The target is the CRISPR-associated endoribonuclease Cas2 from a Thermoplasmata archaeon.

Target sequence: MLNRFHIMLTLIIYDISEDKPRKKLSDYLLDRGLFRVQYSSFVGDLNYHDRKVMEAEMKKFLTSEQDSVIIVPICKNCFRQHKILSNVEKRLVHTDEVEFA

Starting minibinder: GEVKIYEKDGLVLKASYWEAFALTVLKAKKKALKEAKKIVKKLKKIYPGEYQTYYNPEKGITTFMILFIYDDAEEIREKIEKVAKEYGLKEVQ

All structures and effects come from comparing computer-predicted complexes, and none is measured.

## Round 1: position 23

The binder's leucine 23 to aspartate substitution lowers predicted affinity relative to the starting design, which is kept. Leu23 sits on a strand, against the target's Phe35. The variant cannot be placed reliably, plausibly because a charged carboxylate is a poor partner for an aromatic ring.

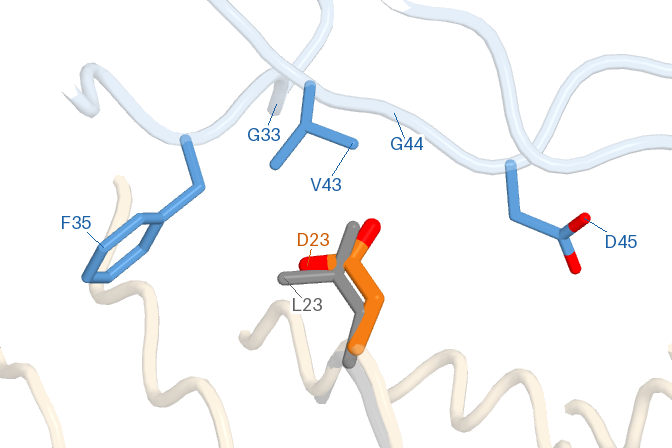
Leucine 23 to aspartate, overlaid on the earlier pose near target Phe35 and Val43, with the old side chain gray, the new one orange and target residues blue. Dashes in these pictures mark polar contacts in a single prediction; a bond that most other predictions lack is treated as absent in the text.

## Round 2: positions 51 and 54

With tyrosine 51 to lysine and tyrosine 54 to arginine, predicted binding holds steady, and neither is kept. The binder's Arg54 lies against the target's Asp27, Leu30 and Asp31, as Tyr54 does, and adds salt bridges to both aspartates. However, it comes near the target's positive Lys23, and binder Lys59 loses its own bridge to Asp31 as the pose shifts, so gains and losses may cancel. Binder position 51 gives up only a faint touch on target Phe35.

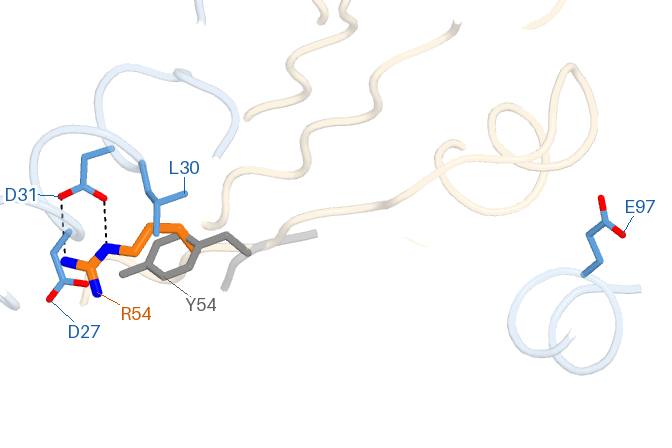
Tyrosine 54 to arginine, beside target Asp27, Leu30 and Asp31.

## Round 3: positions 37 and 52

The variant with lysine 37 to asparagine and glutamine 52 to isoleucine is predicted to bind worse and is dropped. The binder's Lys37 is on a helix, with no stable target contact. Its Gln52 rests against the target's Phe35 and Arg36 and hydrogen bonds to the Arg36 backbone. An isoleucine side chain cannot make that bond, which may explain why no dependable pose emerges.

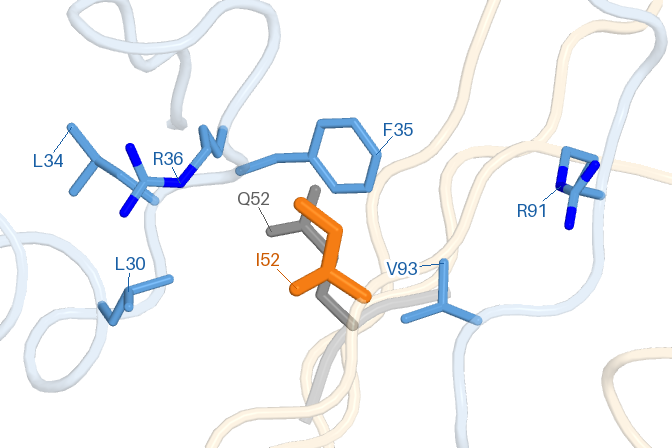
Glutamine 52 to isoleucine, near target Phe35 and Arg36.

## Round 4: positions 1 and 19

The predicted outcome of glycine 1 to leucine with glutamate 19 to glutamine is a loss, and both are discarded. The binder's Gly1 only grazes target Ile7, whereas its loop residue Glu19 forms a salt bridge with target Arg80. The variant's placement is uncertain. Removing that charge is a likely cause, though it is not tested alone.

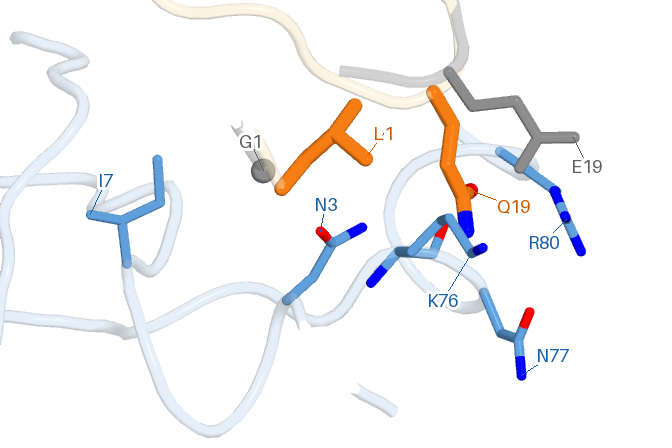
Glutamate 19 to glutamine and glycine 1 to leucine, overlaid on the earlier pose near target Ile7 and Arg80.

## Round 5: positions 2, 54 and 59

After glutamate 2 to glutamine, tyrosine 54 to tryptophan and lysine 59 to arginine, modelled binding moves downward, so the starting design stays. The binder's Glu2 has no lasting target contact, but Tyr54 and Lys59 both meet the target helix at Asp31. The larger indole or guanidinium group may fit poorly there, although without a trustworthy pose the cause stays open.

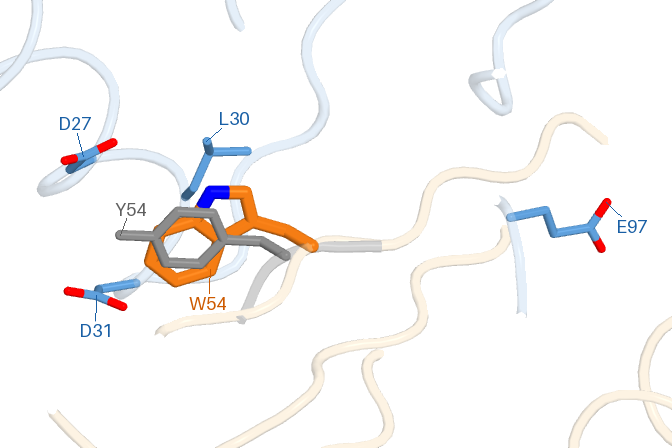
Tyrosine 54 to tryptophan, near target Asp27, Leu30 and Asp31.

## Round 6: positions 1, 23 and 33

In silico, glycine 1 to histidine, leucine 23 to glycine and leucine 33 to isoleucine together should lower affinity, and none is kept. The binder's Gly1 and helical Leu33 have little or no contact with the target. Glycine at 23 removes the side chain that meets target Phe35 and may loosen the strand, a possible reason the complex is poorly defined.

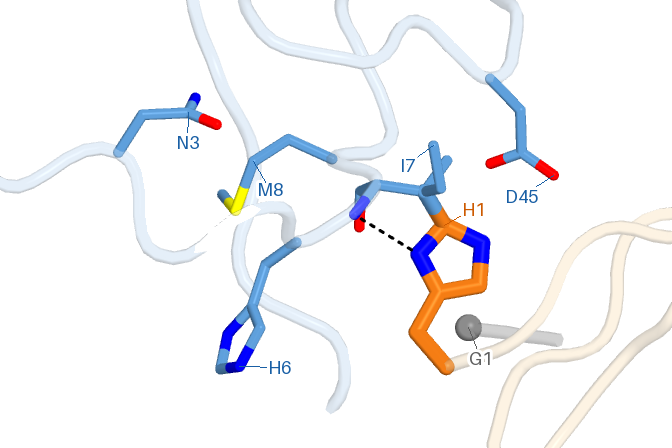
Glycine 1 to histidine, near target His6, Ile7 and Met8.

## Round 7: positions 50 and 65

Glutamate 50 to lysine with methionine 65 to isoleucine raises predicted affinity, making this the best design so far. The binder's Met65 reaches only target Gly33, while Ile65 also nestles against Leu30, Leu34 and Phe35. A branched hydrophobic residue suits both a strand and this nonpolar patch. In the loop, binder Glu50 leans on target Phe35 and Arg91, whereas Lys50 only skims the surface. The isoleucine looks the likelier contributor, but the pair is never separated.

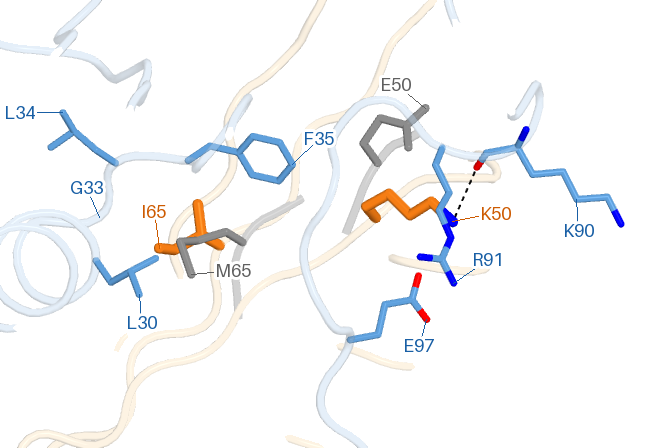
Glutamate 50 to lysine and methionine 65 to isoleucine, with target Leu30, Gly33, Leu34, Phe35 and Arg91.

## Round 8: positions 20, 49 and 67

For alanine 20 to aspartate, glycine 49 to histidine and leucine 67 to alanine, the takeaway is that predicted binding improves, and all carry forward. The binder's Ala67 still meets target Phe35, and its smaller size may let the chains settle differently. As the pose shifts, binder Trp18 reaches target Phe79 and binder Lys14 hydrogen bonds to the backbone of target Asp45, though some packing elsewhere is lost. The loop residues Asp20 and His49 make little or no contact.

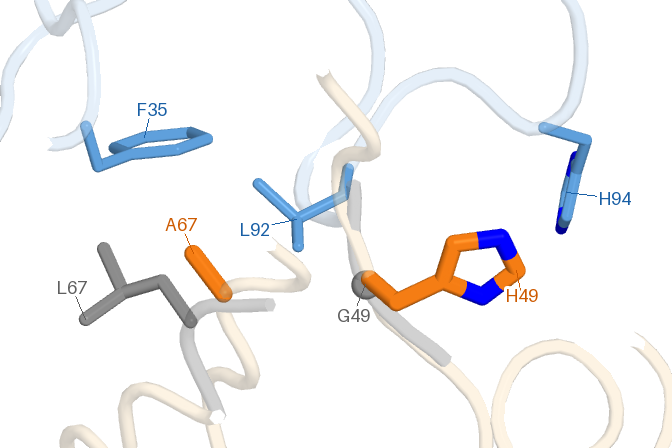
Leucine 67 to alanine and glycine 49 to histidine, with target Phe35, Leu92 and His94.

## Round 9: positions 18 and 48

The variant with tryptophan 18 to histidine and proline 48 to alanine is expected to bind better, and it becomes the best design so far. On its strand, the binder's His18 retains tryptophan's contact with target Leu9 and hydrogen bond to Asp45, but no longer reaches Met8, Lys76 or Phe79. Binder Ala48 newly brushes target Thr95 and Val98. These contacts do not readily explain the gain, but they suggest that position 18 does not need a large ring.

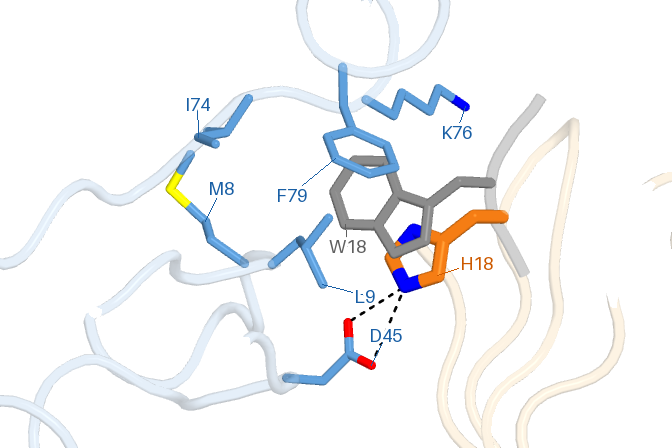
Tryptophan 18 to histidine, among target Leu9, Asp45, Lys76 and Phe79.

## Round 10: position 68

The computed outcome of phenylalanine 68 to arginine is an improvement, and the substitution is kept. Neither side chain makes steady contact with the target, so the effect appears indirect. The pose shifts, bringing the binder's His18, Phe21 and Ile65 against the target's Phe79, Val43 and Leu34, respectively. That hydrophobic packing may outweigh what the binder loses, namely Lys14's backbone bond and Ser16's packing at target Asp45, and Leu23's packing against target Phe35.

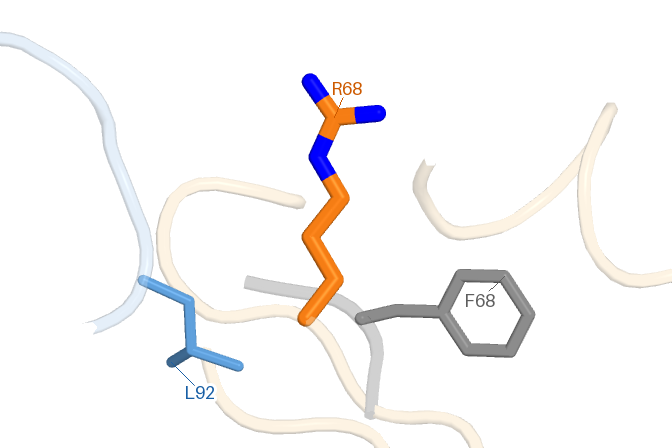
Phenylalanine 68 to arginine, with the old binder overlaid on the new pose, and target Leu92.

## Round 11: positions 1, 11 and 62

After glycine 1 to methionine, leucine 11 to isoleucine and threonine 62 to serine, modelled binding moves sharply downward from the best design so far, and all are dropped. None engages the target firmly, so direct contacts do not account for this. In the shifted pose, the binder regains contacts at target Asp45, but its Phe21, Ile65 and Ile69 part from target Val43, Leu34 and Ile84, which may be the greater cost.

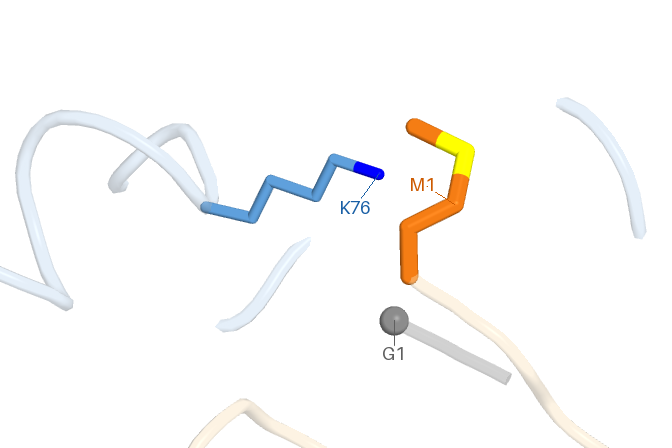
Glycine 1 to methionine, near target Lys76.

## Round 12: positions 23 and 61

In silico, leucine 23 to phenylalanine with isoleucine 61 to threonine should lower affinity, and neither is adopted. The binder's Leu23 by now touches the target only lightly, while Phe23 presses against target Leu9, Phe35 and Val43. The ring may displace its neighbours, since binder Phe21 loses target Val43 and binder Ile69 loses target Ile84. Binder Thr61 just reaches target Asp31, which also gains a salt bridge from binder Lys27.

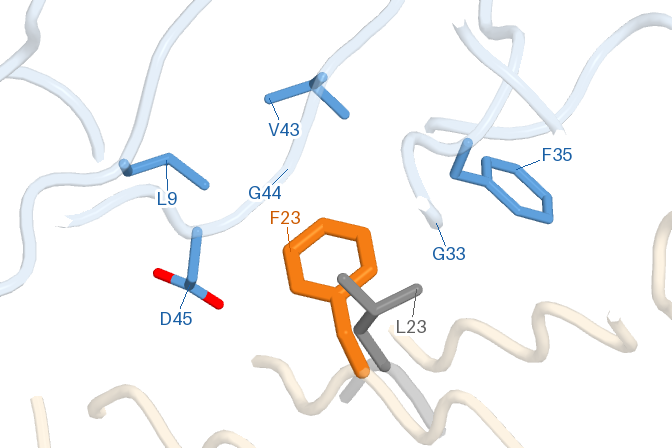
Leucine 23 to phenylalanine, among target Leu9, Phe35 and Val43.

## Round 13: positions 1 and 72

Glycine 1 to methionine with aspartate 72 to asparagine decreases predicted affinity, leaving the best design so far unchanged. The binder's Met1 now lies against target Ile7 and Asp45, and its loop position 72 makes no stable contact either way. The pose moves, and binder His18, Phe21 and Ile69 separate from target Phe79, Val43 and Ile84. Extra contact at the terminus apparently does not compensate.

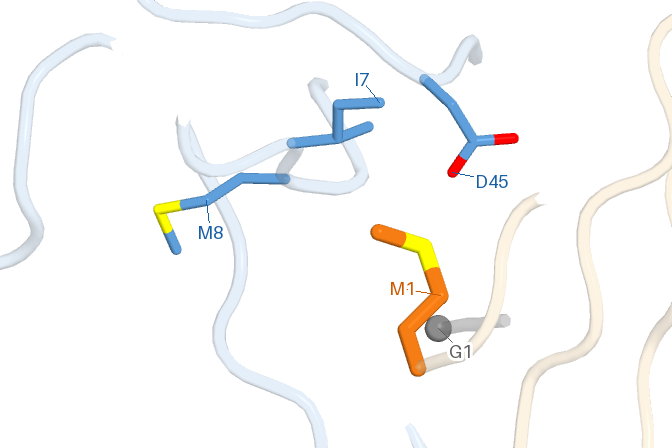
Glycine 1 to methionine, beside target Ile7, Met8 and Asp45.

## Round 14: position 70

With tyrosine 70 to alanine, predicted binding deteriorates, so the tyrosine stays. Neither residue at this binder loop position holds a target contact, leaving the result unexplained by the interface. The ring may support the binder's own fold.

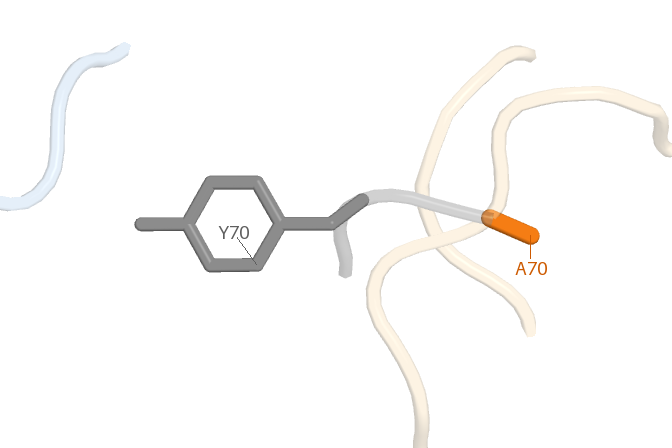
Tyrosine 70 to alanine, with the old binder overlaid on the new pose and no target residue close enough to draw.

## Round 15: position 67

The alanine 67 to glutamate variant is predicted to bind far worse and is set aside. The binder's Glu67 still meets target Phe35, but it puts a longer, charged side chain against a nonpolar ring, which is likely costly. The pose shifts and binder Ile65 loses target Leu34, while binder Leu23 and Lys50 move onto Phe35.

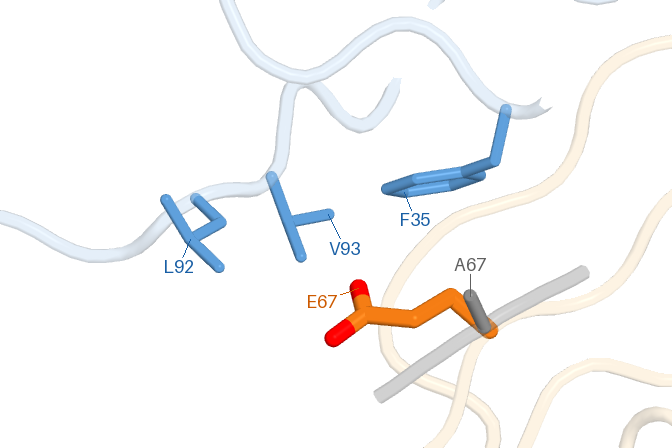
Alanine 67 to glutamate, near target Phe35, Leu92 and Val93.

## Round 16: position 23

The predicted outcome of leucine 23 to phenylalanine alone is a large loss, and leucine stays. The binder's Phe23 spreads across target Leu9, Phe35, Val43, Gly44, Asp45 and Val93. Yet the pose shifts, and binder His18, Phe21 and Ile69 lose target Phe79, Val43 and Ile84. The ring seems too bulky, gaining local contact at the expense of the wider fit.

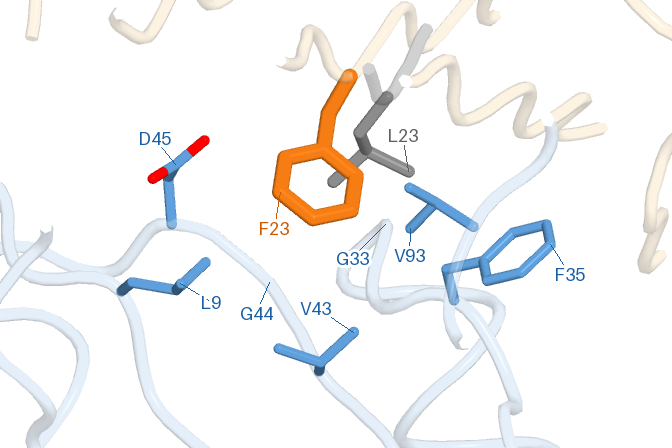
Leucine 23 to phenylalanine, with target Leu9, Phe35, Val43, Gly44, Asp45 and Val93.

## The final design

The best design overall comes from round 10 and carries the substitutions from rounds 7 through 10. Its interface is modelled with confidence, and it is predicted to bind far better than the starting design.

Final sequence: GEVKIYEKDGLVLKASYHEDFALTVLKAKKKALKEAKKIVKKLKKIYAHKYQTYYNPEKGITTFIIARIYDDAEEIREKIEKVAKEYGLKEVQ

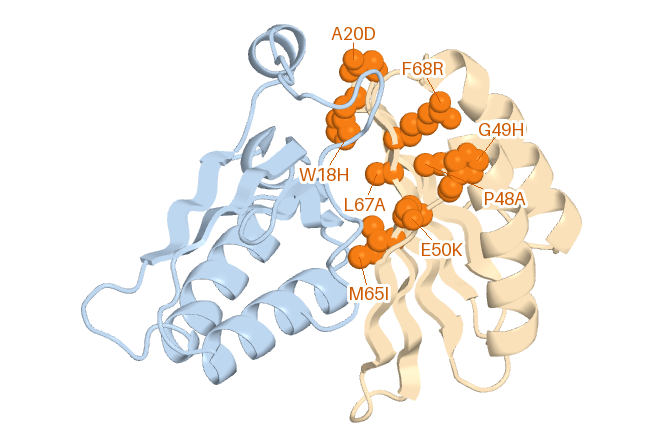
The final complex, with the target pale blue, the binder pale orange and the side chains that differ from the start as orange spheres.

## What the predictions favor

The predictions favor a binder whose strands cover the target's nonpolar surface with well-fitted side chains. Binder Ile65 meets target Leu30, Gly33, Leu34 and Phe35, with a small Ala67 also against Phe35. Binder Phe21 covers target Leu9, Val43 and Phe79, and binder Ile69 covers target Ile84 and Leu92. Binder position 23 does best with a medium-sized leucine.

Polar partners complete the modelled interface. The binder's Ser16 and His18 hydrogen bond to target Asp45, its Glu19 pairs with target Arg80, and its Gln52 bonds to the backbone of target Arg36. The binder's Lys27, Tyr54 and Asn56 gather around target Asp31.

The predictions argue against negative charge at binder positions 23 and 67, and against an aromatic ring at 23. Less certainly, they disfavor giving up the charge of Glu19 or the amide of Gln52. They also discourage added contacts that pull Phe21 and Ile69 off the target. Binder positions without steady contact matter too, with arginine favored over phenylalanine at 68 and tyrosine over alanine at 70.